# A helical minibinder against a probable phosphoglycerate mutase

The surface this binder covers runs along the N-terminal helical stretch of a probable phosphoglycerate mutase from Bacillales, and continues onto neighboring strands and loops. Much of it is hydrophobic, with charged side chains interspersed. The 79-residue binder lays two helices against it.

Target sequence: MKTLIKEIYKGESKHKQYMMKLALLKPKLGVVMKMTTFYLVRHGIKEKAIGDVPLSEYGIEQAQMTAAYLESKLIKHVYASPLRRAKETAEFIGSRLGLPVLIDNRLRERANWGDLAGQTFQEFVDMWERCSKDRQYVPPVGNSSQQAGERLESFAVEISEANAISEIVAVAHGGLITDFLINVIPPHELMQWHPRFIEVQSDLVPECSITRIEYIKGRYHLIQLADITHLKKTY

Starting binder: SDDDDRDIAKARIMRSLLNLQFQIRKVLRKLAEIEDDDEDDDDDDDDDRDRNRREERRLERELAKLLAEFAFLLAKLEQ

Structure prediction before any mutation:
Amino acid sequence: MKTLIKEIYKGESKHKQYMMKLALLKPKLGVVMKMTTFYLVRHGIKEKAIGDVPLSEYGIEQAQMTAAYLESKLIKHVYASPLRRAKETAEFIGSRLGLPVLIDNRLRERANWGDLAGQTFQEFVDMWERCSKDRQYVPPVGNSSQQAGERLESFAVEISEANAISEIVAVAHGGLITDFLINVIPPHELMQWHPRFIEVQSDLVPECSITRIEYIKGRYHLIQLADITHLKKTY
Amino acid sequence: SDDDDRDIAKARIMRSLLNLQFQIRKVLRKLAEIEDDDEDDDDDDDDDRDRNRREERRLERELAKLLAEFAFLLAKLEQ
Repeated sequence: MKTLIKEIYKGESKHKQYMMKLALLKPKLGVVMKMTTFYLVRHGIKEKAIGDVPLSEYGIEQAQMTAAYLESKLIKHVYASPLRRAKETAEFIGSRLGLPVLIDNRLRERANWGDLAGQTFQEFVDMWERCSKDRQYVPPVGNSSQQAGERLESFAVEISEANAISEIVAVAHGGLITDFLINVIPPHELMQWHPRFIEVQSDLVPECSITRIEYIKGRYHLIQLADITHLKKTY
Repeated sequence: SDDDDRDIAKARIMRSLLNLQFQIRKVLRKLAEIEDDDEDDDDDDDDDRDRNRREERRLERELAKLLAEFAFLLAKLEQ
């Protein structure tokens, strides 16, 4: 009781002392005021159906585990794709962090099965594979791979210009994430993360995985690719 | 450039310090919550008090770790 009160008081005093030292250092440092760390989260597993469907039961569990992991991070904003699977994933994160979910259309998947009337699943897969092989091919609905990556670049630049040193969650899609990475990270660096990165692409990005990207002074740095360690329960 | 690399390194340290500040505040809040529980609890059994004491010790160890890392990075920022 009294010992605990003393220890809390000591910890608060030390923390306050260190914060005062930091405040005195800031004017002397010339610190870059704009560096954004993006936590690119692929949505959780959706229900098995065409179109814009909700998260499955396991997808909800993945979203909850992801939210628990992100609670330890100083997240300033949570953004999401307008597609339901991404919005629902982001809502679990936002609720846990006490942050509203902000919808941004630039976070939408490269293409979505259900958007082109009458398109069979095999026709969608063929279209998708063509987009992956020819990054300038523009499908009947959706974007080329290059265009999809450019949407995420535009989002990253805008958010980085609007914020000081900050950490941002963006819930999006496997195709979009890898389209962006291929646009902004040199191929030899991507292949250090995975030797067949360019060939495999979005298959490297599991649901509710976290890809961390740092943006500063016009440059992107890949910190972590499609990490799923937060989805592995500790027993 | 060398100036850009230096600025990036300082920005990364500042990001780490901001995250540590957040984590330290969170740990301090949890420690305060345990104290409020002990004061308001007329009917707690011995198992609840033992659980609170174990959690308290865990949080105190974590706080010490966070403060040490904060001090280290703060000193590094001064260089």

All structures and outcomes here come from computation, and none reflects a measured affinity. Each step alters the template, meaning the best design so far, and is judged against it. Changes are always to binder residues.

## Along the first helix

Step 1 is I8K+E35P. Binder I8 rests on target I216, and binder E35 on target I5. The pair is predicted to destabilize the complex severely, and no reliable pose emerges. Lysine puts a charge at a hydrophobic contact and proline interrupts helical hydrogen bonding, so either could be responsible.

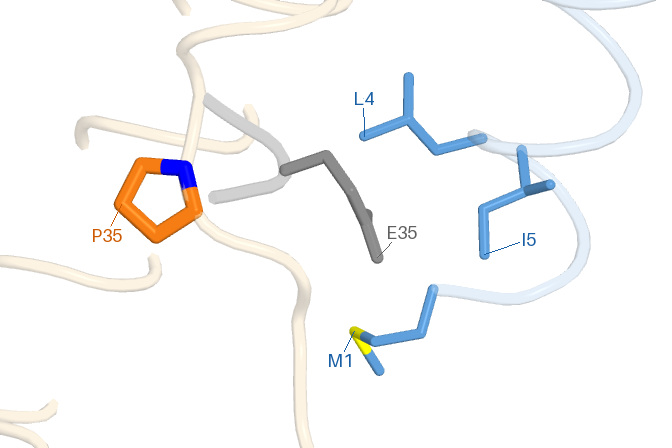
E35P near target M1, L4 and I5, with the variant laid onto the template's pose, the old side chain gray, the new one orange and target residues blue. Only one of the repeated predictions is pictured each time, with dashes for its possible hydrogen bonds; the description keeps to bonds found in a majority of the models.

In step 2, A11M+F22D, the alanine touches target M35, while the phenylalanine lies across target S72, K73 and L74. Predicted binding is greatly reduced, and the binder's placement becomes uncertain. Aspartate probably cannot replace the ring's broad contact, though methionine may contribute to the loss.

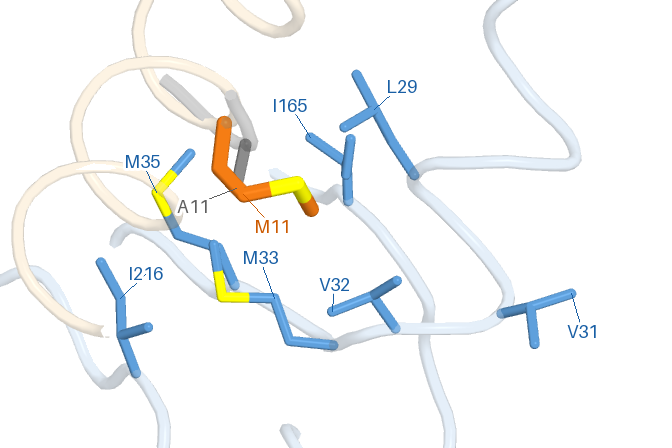
A11M among target V31, M33, M35, I165 and I216.

Step 3, F22M+A32G, replaces that same ring along with an alanine that only grazes target I8. The calculation disfavors it. Binder M22 still meets target S72, K73 and L74, binder M14 gains target M33, and the glycine has no stable partner. Flexible methionine may fit less snugly than a ring, or glycine may loosen the helix.

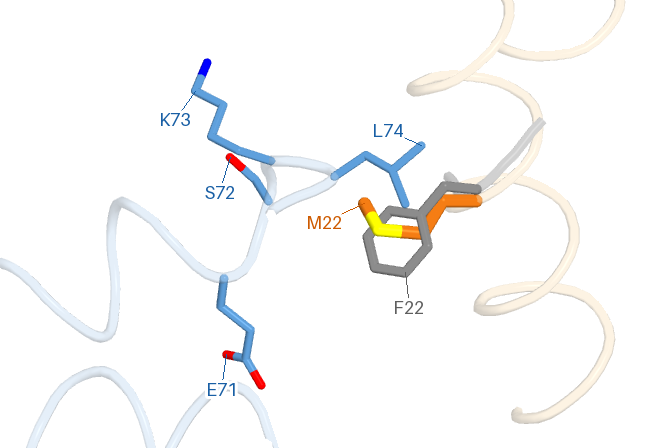
F22M beside target E71, S72, K73 and L74.

## The arginines and their neighbors

Step 4 makes R12S+I24V. Binder R12 lies on target M35 and forms a salt bridge with target E214; binder I24 touches target H15. These changes are expected to reduce affinity sharply, and they leave no dependable pose. Both shorten a contacting side chain, and the loss of arginine's charge is a plausible cause.

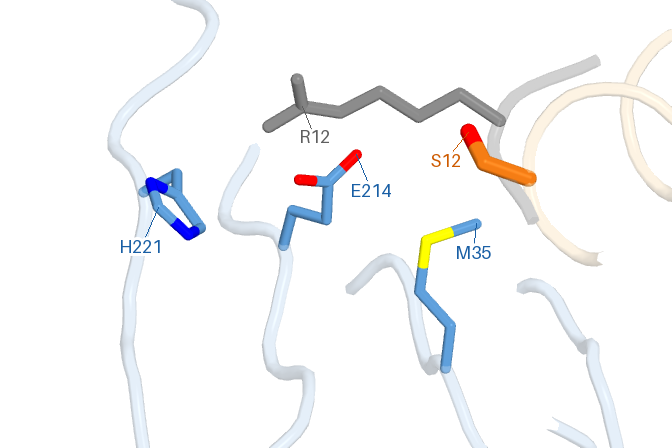
R12S near target M35, E214 and H221, with the variant laid onto the template's pose.

Step 5 tries D7N+R15K. Binder D7 touches target V32 and pairs with target K217. Binder R15 lies against target M35 and E167, hydrogen-bonds to target T37 and pairs with target E214. Although conservative, the combination is predicted to be very harmful, with no trustworthy pose. Asparagine lacks aspartate's charge, and lysine may be unable to bridge several partners as arginine's guanidinium group does.

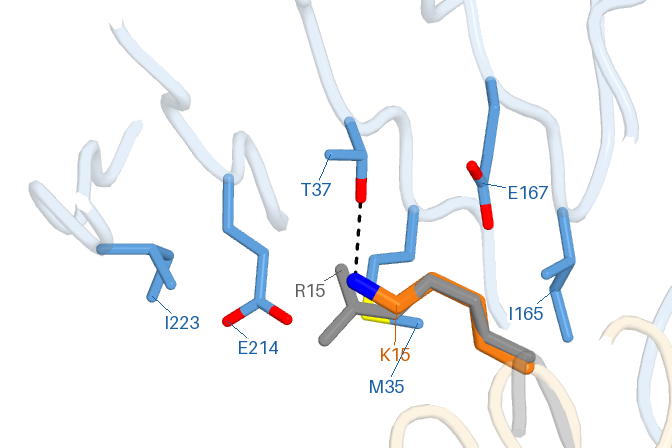
R15K among target M35, T37, E167 and E214.

## Where both helices meet the target

Step 6 combines D5G+F22R+L67Y. Binder D5 brushes target R219, binder F22 covers target S72 to L74, and binder L67 sits on target K14, H15 and Y18. The calculation strongly disfavors the set and cannot place the binder with confidence. Arginine beside target K73 may be repelled, but the glycine and the bulkier tyrosine are also suspects.

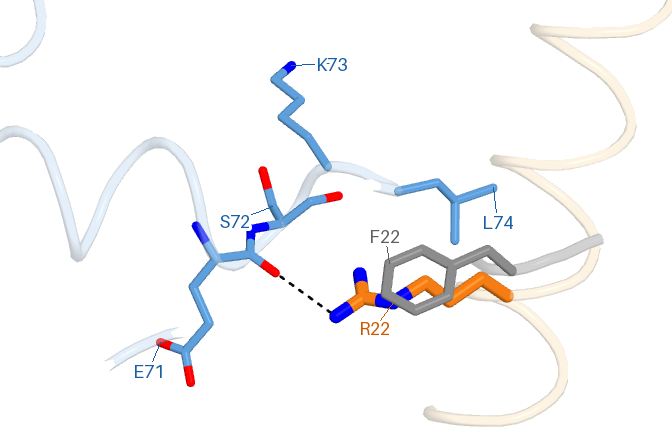
F22R beside target E71, S72, K73 and L74.

In step 7, F22L+L74F, the ring facing target S72 to L74 is exchanged again, as is binder L74, which nestles against target Y18, K21 and L22. Predicted binding falls steeply, and no pose is convincing. Both sites stay hydrophobic, so shape probably matters: leucine may cover too little at one, or phenylalanine may crowd the other.

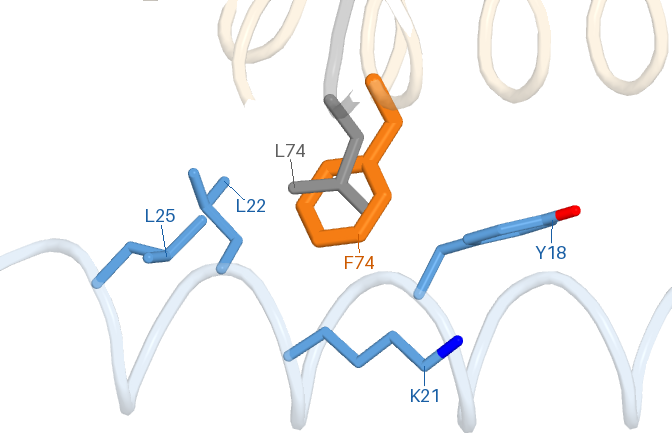
L74F against target Y18, K21, L22 and L25.

Step 8 is A11L+K26N+F70Y. Binder A11 touches target M35, binder K26 hydrogen-bonds to the backbone of target E71, and binder F70 contacts target Y18 and M19. Predicted binding is essentially unchanged, so the template stays. In a shifted pose, the leucine reaches target M33, M35 and I165, but the asparagine only skims target E71 and the tyrosine loses steady contact. Binder D7 also gives up its salt bridge. Gains and losses may be cancelling.

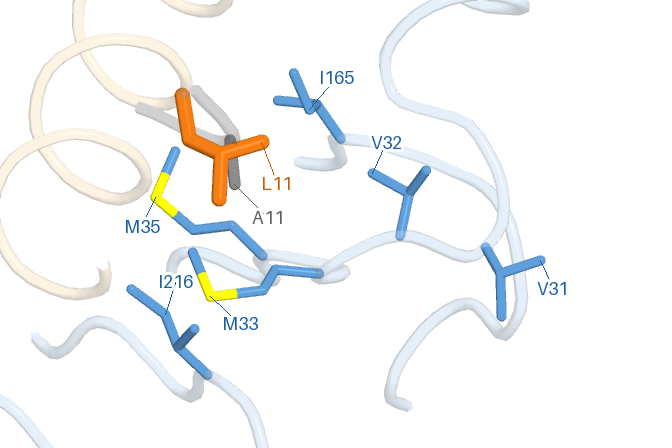
A11L among target V31, M33, M35 and I165.

Step 9 brings D4S+R15K+L18W. Binder D4 pairs with target K217, binder R15 links target T37 and E214, and binder L18 rests on target I165. The trio is predicted to destabilize the complex greatly and yields no credible pose. A second large loss involving R15K suggests that arginine matters, although the missing salt bridge or the bulk of tryptophan could suffice here.

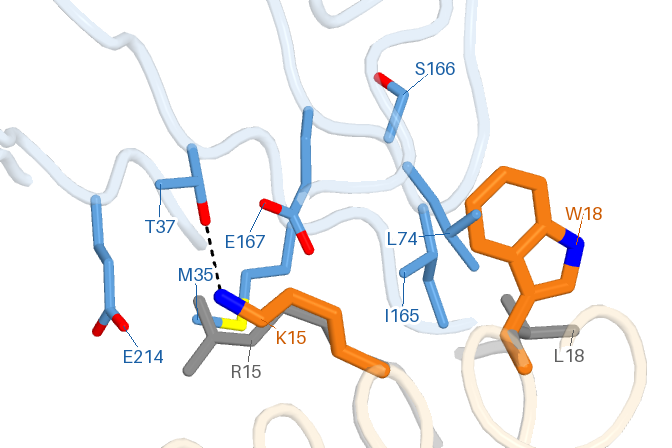
R15K and L18W near target M35, T37, I165, E167 and E214.

## Along the target's N-terminal stretch

Step 10, L74I+L77A, alters two binder leucines, the first on target Y18, K21 and L22, the second on target L29. It is predicted to be harmless but brings no gain, and is not kept. The isoleucine now meets target K21 and L25, the alanine meets target L25, and binder M14 picks up target L29. This patch seems able to repack around aliphatic side chains.

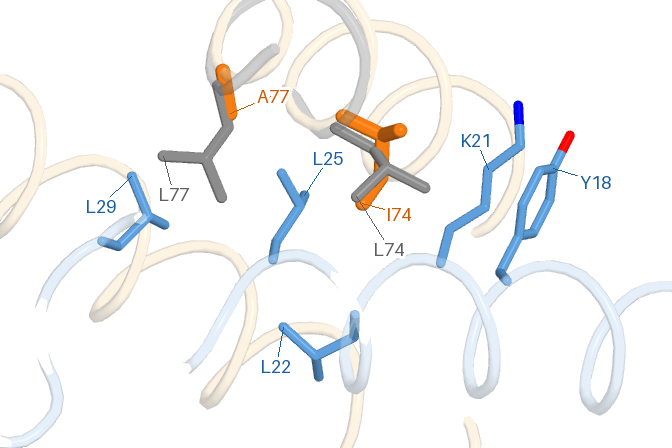
L74I and L77A along target Y18, K21, L22, L25 and L29.

For step 11, R25K+E56Q, the original residues touch target H15 and L4, respectively. The calculation is indifferent, and the template stands. The lysine hardly reaches target H15, the glutamine has no lasting contact, and binder Q21 loses target H15 too. These contacts probably contribute little in their starting form.

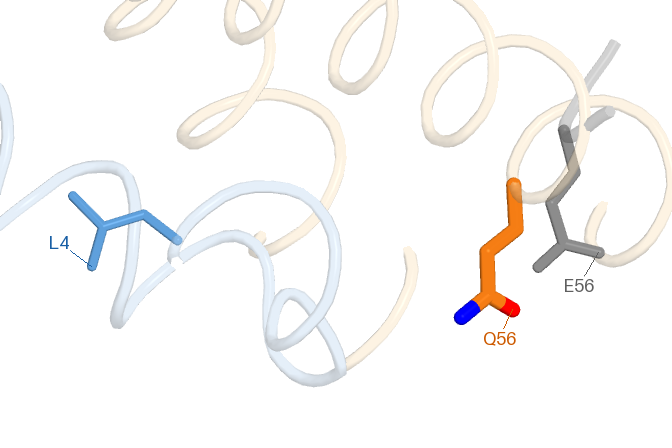
E56Q near target L4.

## Polar positions facing the strands and loops

Step 12 introduces R12F+Q23Y+E56F. Binder R12 pairs with target E214, binder Q23 grazes target S72, and binder E56 touches target L4. A large drop in affinity is expected, and the pose is unresolved. As in step 4, the salt bridge from position 12 is no longer possible, which may explain both results, though neither step isolates it.

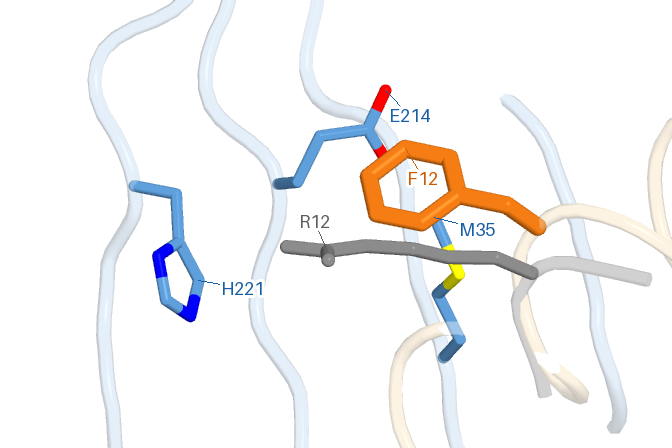
R12F beside target M35, E214 and H221.

Step 13 is N19R+E35V. Binder N19 hydrogen-bonds to target E167 and to the backbone of target L74, while binder E35 touches target I5. Predicted binding is reduced. The arginine pairs with target E167 and hydrogen-bonds to target Y39, but drops the backbone bond and approaches the positive charge of target K73. The pose shifts, taking the valine to target K14, H15 and Y18 and pulling binder M14 off target L22 and K26. The new salt bridge may not repay that rearrangement.

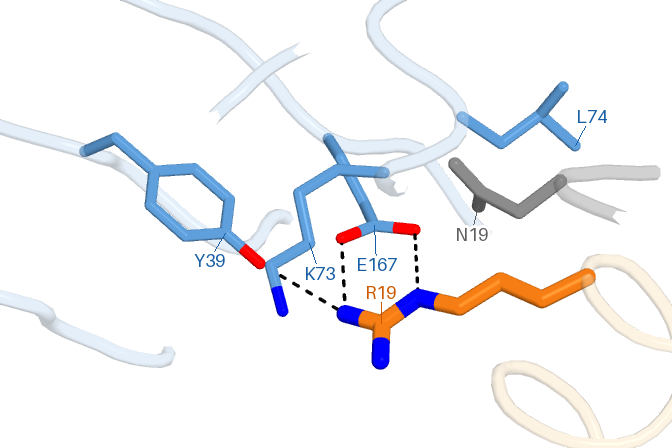
N19R among target Y39, K73, L74 and E167.

## Around target H15 and M35

Step 14 makes Q21D+A32K+A64F. Binder Q21 lies against target H15 and M19, binder A32 grazes target I8, and binder A64 has no consistent partner. The combination is expected to enhance affinity and becomes the template. The aspartate hydrogen-bonds to target H15 while still touching target M19, and binder L67 gains target G11. Neither the lysine nor the phenylalanine makes steady contact in this model. A short acceptor suited to the histidine is an attractive explanation, but the other changes could act indirectly.

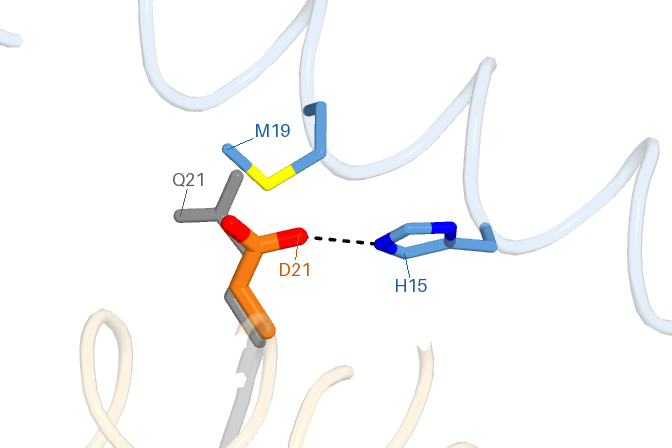
Q21D beside target H15 and M19.

Step 15 adds A11L+L28F to the new template, where the alanine touches target M35 and the leucine target E12. The pair is predicted to stabilize the complex and is carried forward. Binder L11 reaches target V31, M33, M35 and I165, binder F28 spans target E12 and H15, and binder K10 gains a hydrogen bond to the backbone of target L29. Binder R12 and R15 lose some packing but keep their salt bridges. Leucine probably fills hydrophobic space that alanine leaves open, a benefit its companions may have masked in step 8, though L28F could also account for the gain.

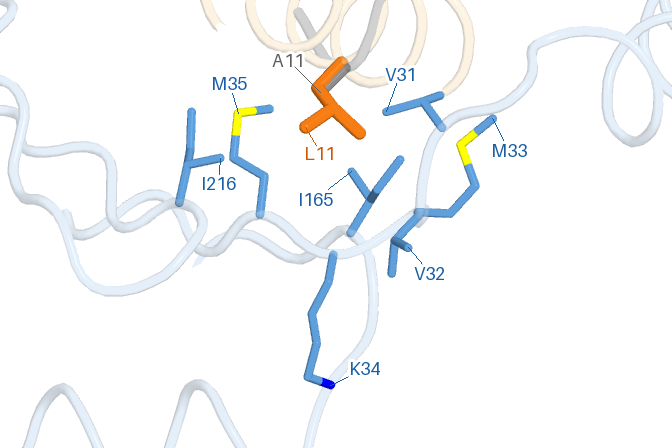
A11L among target V31, M33, M35, I165 and I216.

## What this surface asks of a binder

The best design carries A11L+Q21D+L28F+A32K+A64F. Its predicted binding is greatly improved over the start, and its interface is confidently modelled, with binder F64 now lying against target E7 and G11.

Final binder: SDDDDRDIAKLRIMRSLLNLDFQIRKVFRKLKEIEDDDEDDDDDDDDDRDRNRREERRLERELFKLLAEFAFLLAKLEQ

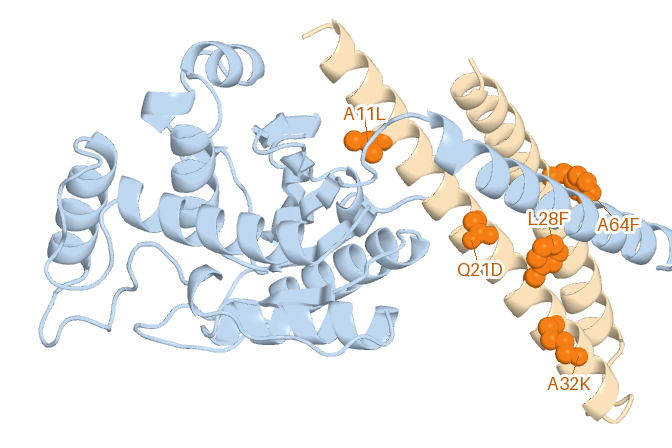
The final complex, with the target pale blue, the binder pale orange and side chains that differ from the start as orange spheres.

With the caveat that no change is tested alone, the predictions favor a hydrophobic first-helix face: I8, L11, M14 and L18 over the region of target M33, M35, I165 and I216, and F22 against target S72 to L74. They favor keeping binder R12 and R15 at target E214, binder D4 and D7 at target K217, and the compact hydrogen bonding of binder N19. Near target H15, the preferred design offers an acceptor at position 21 and a ring at 28. On the second helix, hydrophobic residues at 67, 70, 74 and 77 cover target Y18 through L29, with some tolerance for aliphatic swaps at 74 and 77.

The predictions argue against replacing F22, R12 or R15, even conservatively, and against charges at hydrophobic contacts. Glycine or proline in the first helix, and large aromatics at 18, 67 or 74, appear only in disfavored designs.